Nanobody mutations at a mixed polar and nonpolar site on a Chryseobacterium protein

The site offers a binder short strands and a loop on which leucine, valine and isoleucine lie beside serine, threonine, asparagine and lysine. Covering the nonpolar groups releases water, but any polar group covered along with them needs a new hydrogen-bond partner. The target is a secretion system C-terminal sorting domain-containing protein from Chryseobacterium, possibly just one domain of it, and the binder is a nanobody of 120 residues.

Target sequence: MSLPNPTIDILNIKTDSKINSVSVVDLTGRKVNVRLDSDKVDVRSLPAGTYLINVETKDGISTEKFIKK

Starting nanobody: QVQLQESGGGLVQAGGSLRLSCAASGSISRIALMGWYRQAPGKQRELLASIFRDGSTIYADSVKDRFTISRDNAKNTVYLQINSLKPEDTAVYYCNSIGVTRRGDFESYWGQGTQVTVSS

Co-folded model of the target and the binder:
Amino acid sequence: MSLPNPTIDILNIKTDSKINSVSVVDLTGRKVNVRLDSDKVDVRSLPAGTYLINVETKDGISTEKFIKK
Amino acid sequence: QVQLQESGGGLVQAGGSLRLSCAASGSISRIALMGWYRQAPGKQRELLASIFRDGSTIYADSVKDRFTISRDNAKNTVYLQINSLKPEDTAVYYCNSIGVTRRGDFESYWGQGTQVTVSS
Repeated sequence: MSLPNPTIDILNIKTDSKINSVSVVDLTGRKVNVRLDSDKVDVRSLPAGTYLINVETKDGISTEKFIKK
Repeated sequence: QVQLQESGGGLVQAGGSLRLSCAASGSISRIALMGWYRQAPGKQRELLASIFRDGSTIYADSVKDRFTISRDNAKNTVYLQINSLKPEDTAVYYCNSIGVTRRGDFESYWGQGTQVTVSS
């Protein structure tokens, strides 16, 4: 699983499996709210910075970082 | 439970250097990221540097030319080399870890801190 970096508005998640859920935290571990639509995560409301995202599929949980510009 | 123990702080003259260590122990889950923060009296805790599982790093602009984060995975230990210290670097330095459970929950743990005091 891979993510485009950096992103401005929409984080497109590249995966062969359906995405069941996502969760996002900042670098201190504080949860931030994002919206998931299929393979796209709307990150427009997030301040610029670096974040961690967990992506749940039938194959398990993948943890990745992304940069919001 | 994860325990983080910082060490390596102390009193140092301006222009000097210290190497801080953060050892992780206990029921260590999958750690995604470890980082260093500092907090001076009356100020907010600020991020200095982070190191991700893949080895990539991030630095605060204010310290990127003087501080270096590194890791020894065999010891579950992260280091912060802090060079060219100034009196304004005086603070308690904290280590943080973020892990991920098998359910996909993020877990954040902090150490107790180590004091760095820089004399003029």

All structures and outcomes here come from computation, and real binding may differ. Numbering runs sequentially along each chain, without an antibody scheme. Mutations are always in the nanobody, and each variant is made from and compared with the template, the best design so far.

The first variant has aspartate in place of Arg103 and arginine in place of Gly104, both in CDR3. Arg103 only grazes target Ile61, while the backbone of Gly104 hydrogen-bonds to target Asn54. For this variant, predicted affinity falls relative to the template. Asp103 finds no steady partner. Arg104 keeps the backbone bond, adds another to target Ser23, lies against target Ile61 and forms a salt bridge with target Glu56. These additions bring no net benefit, and the cost could come from either mutation.

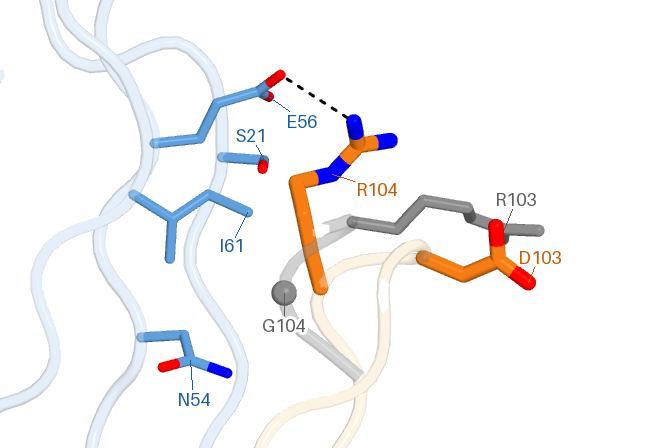
Arginine in place of Gly104 and aspartate in place of Arg103, with old side chains in gray, new ones in orange, and target Ser21, Asn54, Glu56 and Ile61 in blue. Dashes in these pictures mark polar contacts in a single prediction; a bond that most other predictions lack is treated as absent in the text.

Next comes tyrosine in place of Gly104, the residue whose backbone bonds to target Asn54. Introduce it and what you get is a decline in predicted binding. Tyr104 makes the same backbone bonds as the arginine and rests against target Glu56 and Ile61. Both large residues add contacts without helping, so the loop may depend on the backbone freedom of glycine.

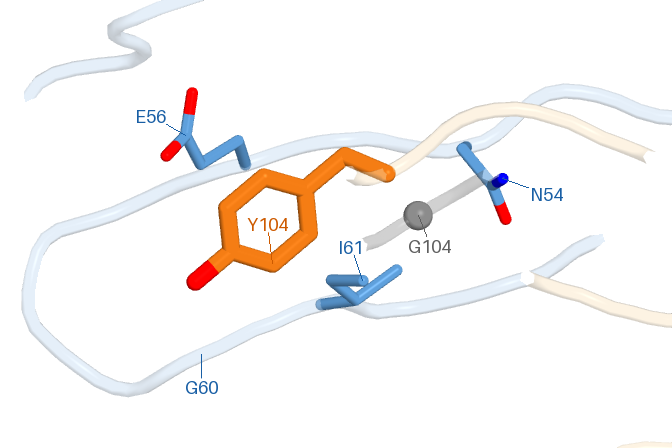
Tyrosine in place of Gly104, with target Asn54, Glu56, Gly60 and Ile61.

Glycine in place of Leu33 in CDR1 is paired with tyrosine in place of Phe106 in CDR3. Leu33 touches target Leu52, and Phe106 lies across target Val25, Leu52, Ile53 and Asn54. For this binder, the pair severely hinders predicted binding. The complex has no reliable modelled arrangement, so new contacts cannot be read. Both mutations alter the cover over target Leu52, which may be the difficulty.

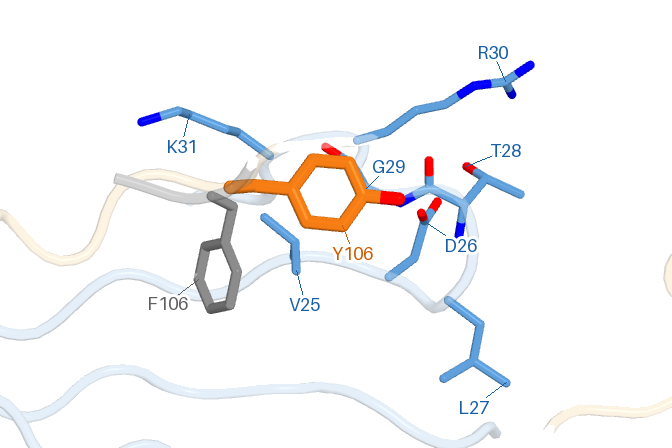
Tyrosine in place of Phe106, with the variant laid onto the earlier design's pose beside target residues Val25 through Lys31.

Tyrosine in place of Phe106 now appears alone, adding a hydroxyl to the ring that covers target Val25, Leu52, Ile53 and Asn54. Predicted affinity falls steeply relative to the template. Tyr106 hydrogen-bonds to the backbone of target Ser23 and to target Asn54, but it leaves Ile53. In this setting, the new bonds probably fail to repay the cost of stripping water from the hydroxyl and reseating the ring.

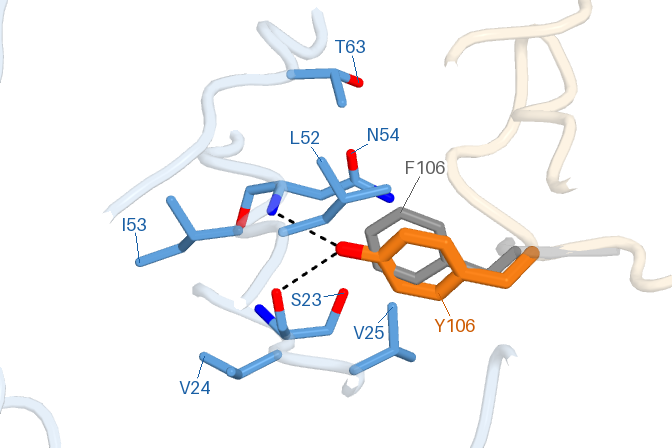
Tyrosine in place of Phe106, with target Ser23 through Val25, Leu52 through Asn54, and Thr63.

The following variant has glutamate in place of Val100, a CDR3 residue that rests on target Thr63. Introduce it and modelled binding declines. Glu100 stays against that threonine and hydrogen-bonds to it, while the backbone of binder Asp105 gains a bond to target Asn54. The carboxylate has no positive partner, so partly burying its charge may cost more than these bonds return.

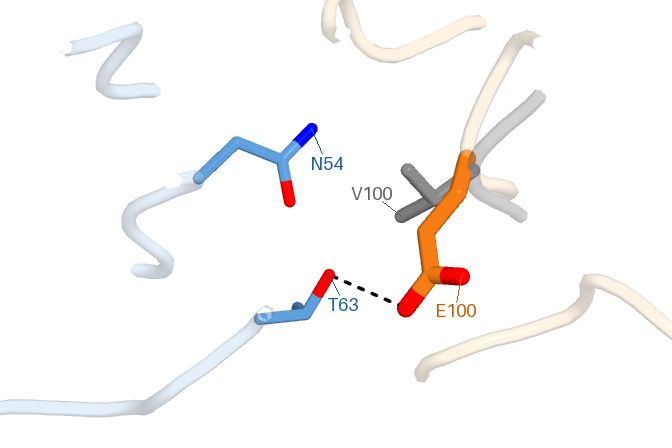
Glutamate in place of Val100, with target Asn54 and Thr63.

Valine in place of Met34 in CDR1 comes with threonine in place of Ser108 in CDR3. Met34 has no steady target contact, and Ser108 hydrogen-bonds to the backbone of target Thr28. For this binder, the pair helps predicted binding, and the variant becomes the template. Val34 also stays off the target, and Thr108 gives up the bond, only brushing target Thr28 and Gly29. Elsewhere, binder Leu47 reaches target Leu27 and binder Phe106 reaches target Val24. Both new residues are beta-branched and may steady the nanobody's strands, though neither can be credited separately.

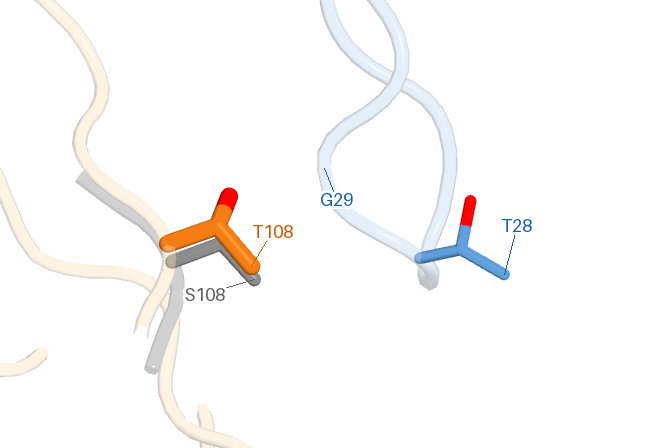
Threonine in place of Ser108, with target Thr28 and Gly29.

Valine in place of Ile28 shortens a CDR1 side chain that has no lasting contact with the target. Predicted affinity stays about level, and the template is unchanged. Val28 is likewise out of contact, although binder Phe106 now touches target Ser23. A small change away from the interface plausibly has little to act on.

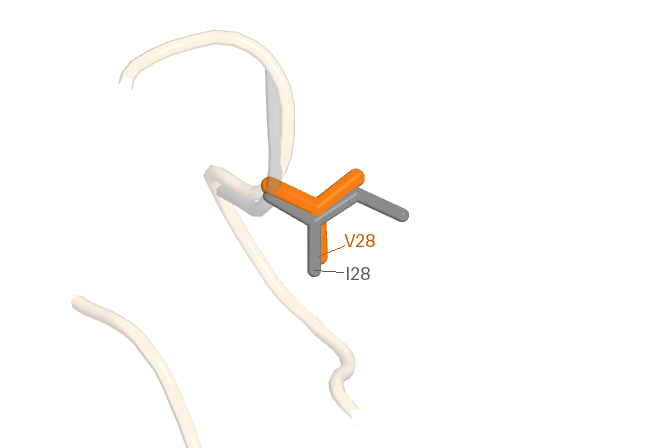
Valine in place of the binder's Ile28, with no target residue close enough to be drawn.

Tyrosine in place of Arg102 changes a CDR3 residue that only skims target Ile61. Introduce it and what you get is essentially no shift in predicted binding, so it is not kept. Tyr102 skims the same residue. Neither the charge nor the ring seems to find much use here.

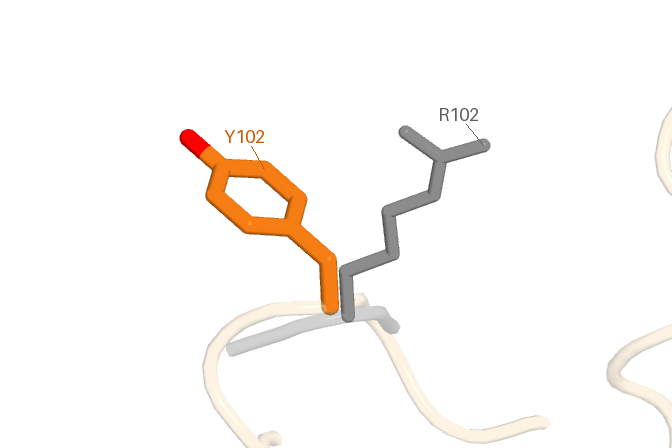
Tyrosine in place of Arg102, with no target residue near enough to be drawn.

Leucine in place of Asn96, at the base of CDR3, accompanies histidine in place of Phe106. Asn96 lightly touches target Leu27 and Thr28, and Phe106 covers target Val24, Val25, Leu52, Ile53 and Asn54. Together the mutations hinder modelled binding. Leu96 settles against target Thr28, while binder Leu47 loses target Leu27. His106 hydrogen-bonds to target Asn54 and touches Ser23 and Val25, but lets go of Val24, Leu52 and Ile53. The smaller, more polar ring may cover this patch poorly, though Leu96 could share the blame.

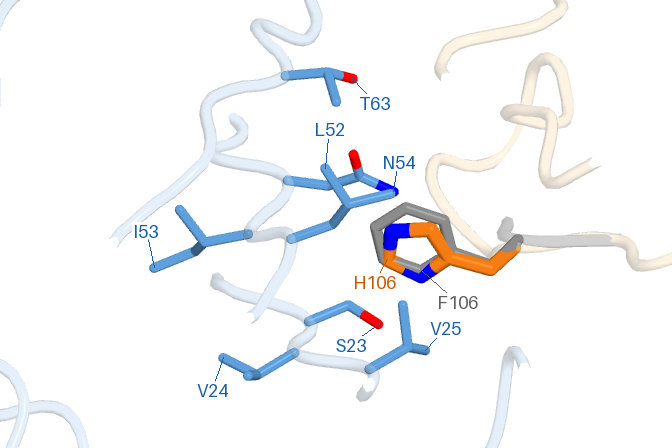
Histidine in place of Phe106, with target Ser23 through Val25, Leu52 through Asn54, and Thr63.

Another CDR3 variant has tryptophan in place of Ile98 and glutamine in place of Thr108. Ile98 fits against target Leu27, Thr28, Gly29 and Leu52, and Thr108 sits at the edge of the same loop. Predicted affinity falls sharply relative to the template. No dependable pose emerges. An indole may be too large for the space isoleucine fills, but the glutamine's part is unknown.

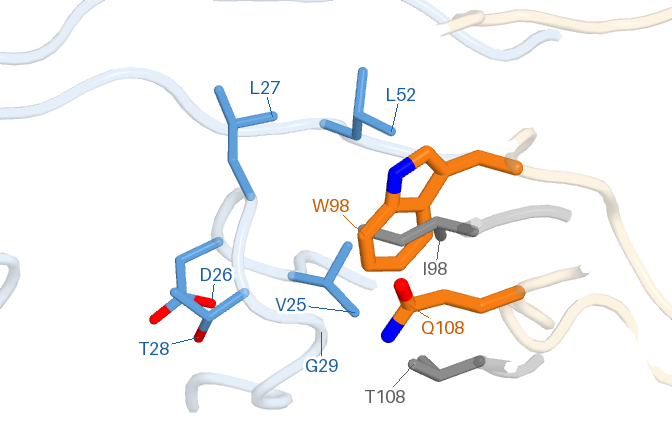
Tryptophan in place of Ile98 and glutamine in place of Thr108, with target Val25 through Gly29 and Leu52.

Glutamine goes in place of Val100, which in this template only brushes target Asn54 and Thr63. Introduce it and predicted binding hardly shifts, so valine stays. Gln100 hydrogen-bonds to target Thr63 and leans on target Ile61. It fares better than glutamate did on the earlier template, which fits a penalty for charge, while restraining its long side chain may cancel the value of the bond.

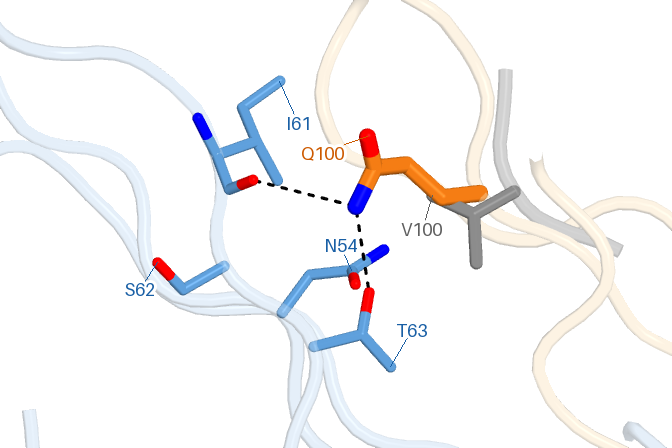
Glutamine in place of Val100, with target Asn54, Ile61, Ser62 and Thr63.

Tyrosine in place of Ile58 in CDR2 is combined with tyrosine in place of Phe106. Ile58 touches target Thr50, and Phe106 covers the patch around target Val25 and Leu52. For this binder, the pair is roughly neutral for predicted binding and is not carried forward. Tyr58 lies against target Leu27, while binder Tyr37 and Ile98 lose their hold on that residue. Tyr106 again bonds to target Ser23 and Asn54, now without touching Leu52 or Ile53. Its earlier large penalty therefore seems to depend on context: either Tyr58 or the template's Val34 and Thr108 may offset it.

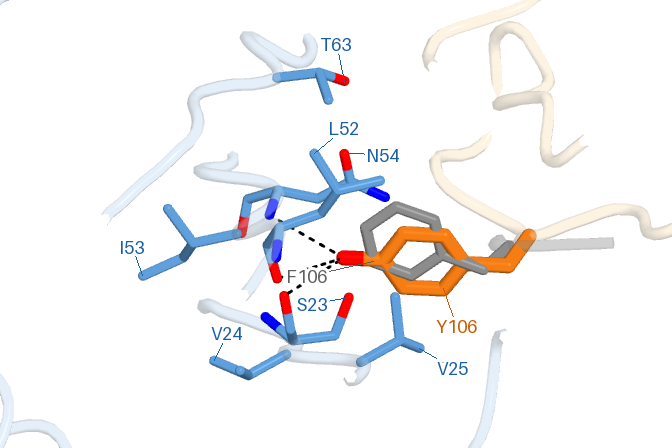
Tyrosine in place of Phe106, with target Ser23 through Val25, Leu52 through Asn54, and Thr63.

Tyrosine in place of Asp54 in CDR2 comes with glutamate in place of Asp105 in CDR3. Asp54 forms a salt bridge with target Lys65, and Asp105 grazes target Asn54. For this variant, predicted affinity falls. Tyr54 has no steady partner, Glu105 grazes the same asparagine, and binder Leu47 slips off target Leu27. The lost charge pair is the likeliest cause, although the mutations are not separated.

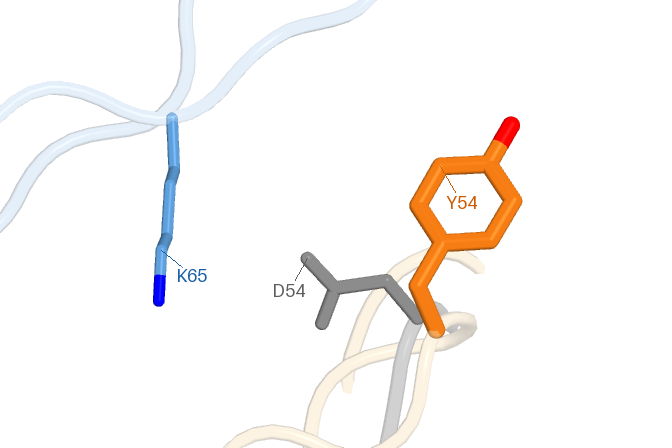
Tyrosine in place of the binder's Asp54, with target Lys65.

Threonine in place of Gly99 joins serine in place of Arg103, both in CDR3. Gly99 has no steady target contact, and Arg103 is marginally in touch with target Ile61. Introduce them and what you get is an improvement in predicted binding, making this the template. Neither new residue engages the target more than the old one. However, the backbone of binder Gly104 gains a bond to target Ser23, binder Phe106 reaches target Thr63, and binder Ile58 meets target Leu27, which binder Tyr37 and Ile98 release. The benefit seems indirect, perhaps a better-set loop, and could belong to either mutation.

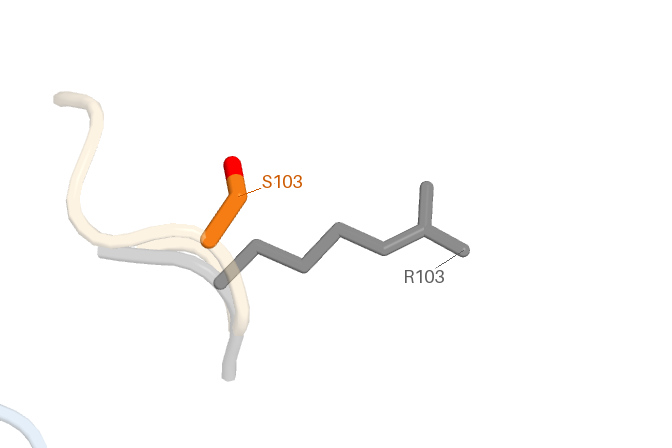
Serine in place of Arg103, with no target residue close enough to be drawn.

Leucine in place of Ile98 is paired with asparagine in place of Phe106. Ile98 now touches target Gly29 and Leu52, and Phe106 spans target Val24, Val25, Leu52, Ile53, Asn54 and Thr63. The pair greatly hinders predicted binding, and the nanobody cannot be placed with any certainty. A small amide probably cannot replace the ring's broad nonpolar surface, though the different branching of leucine may also matter.

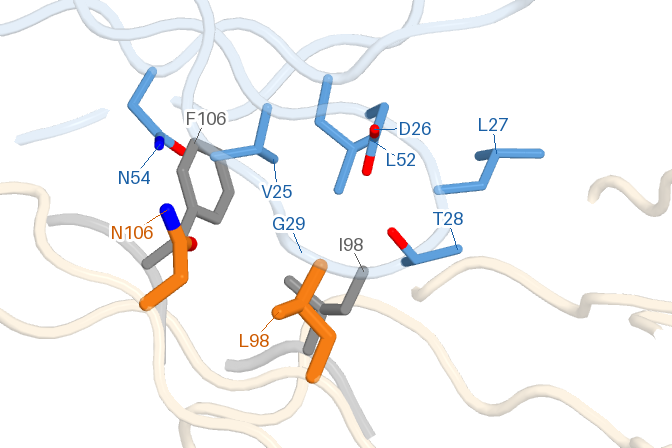
Asparagine in place of Phe106 and leucine in place of Ile98, with target Val25 through Gly29, Leu52 and Asn54.

Serine goes in place of Val100, which now rests against target Asn54 and Thr63. Predicted affinity rises relative to the template, and the mutation is kept. Ser100 hydrogen-bonds to both residues. Binder Ala32 gains target Leu52 and binder Ile98 regains target Leu27 and Thr28, while the contacts with target Ser23 and Val24 lapse. A short, neutral hydroxyl seems to suit this polar spot, without the charge of glutamate or the length of glutamine.

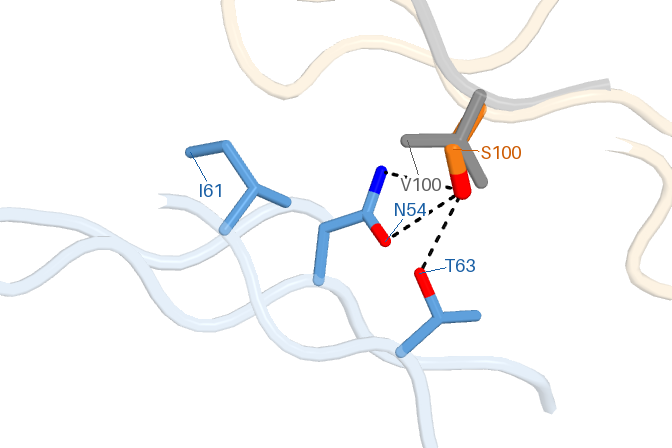
Serine in place of Val100, with target Asn54, Ile61 and Thr63.

This variant is the best overall, carrying Val34, Thr99, Ser100, Ser103 and Thr108. Its predicted binding is far better than that of the starting nanobody, and its interface is modelled with confidence.

Final nanobody: QVQLQESGGGLVQAGGSLRLSCAASGSISRIALVGWYRQAPGKQRELLASIFRDGSTIYADSVKDRFTISRDNAKNTVYLQINSLKPEDTAVYYCNSITSTRSGDFETYWGQGTQVTVSS

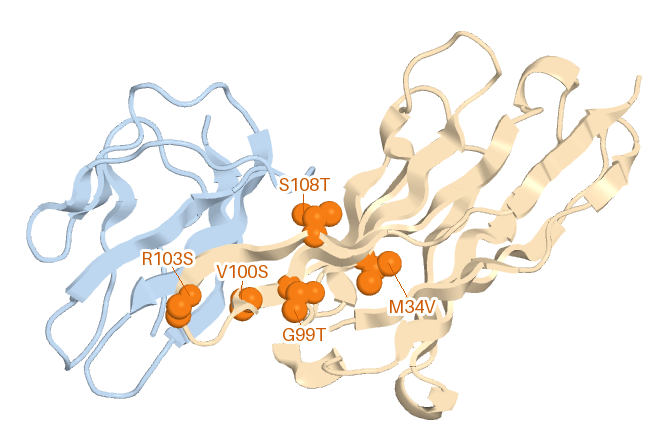
The whole final complex, with the target in pale blue, the nanobody in pale orange and the side chains that differ from the start as orange spheres.

The predictions favor a nonpolar cover over target Val25, Leu27 and Leu52, supplied by binder Ala32, Leu33, Leu47, Phe52, Ile58, Ile98 and Phe106. Phenylalanine is the safest choice at 106, since polar replacements at best break even. Isoleucine is the safest at 98, although its replacements appear only in pairs.

Around that cover, the predictions favor short polar groups with definite partners. In the binder, Ser100 bonds to target Asn54 and Thr63, Asp54 and Ser56 hold target Lys65, and Asp105 pairs with target Lys31. The backbones of binder Gly104 and Asp105 also bond to target Asn54. Val34 with Thr108, and Thr99 with Ser103, are worth keeping as pairs despite their scant direct contact. The changes to avoid, on these predictions, are bulk at 104, a negative charge at 100, loss of the acid facing target Lys65, and trading nonpolar cover for extra hydrogen bonds.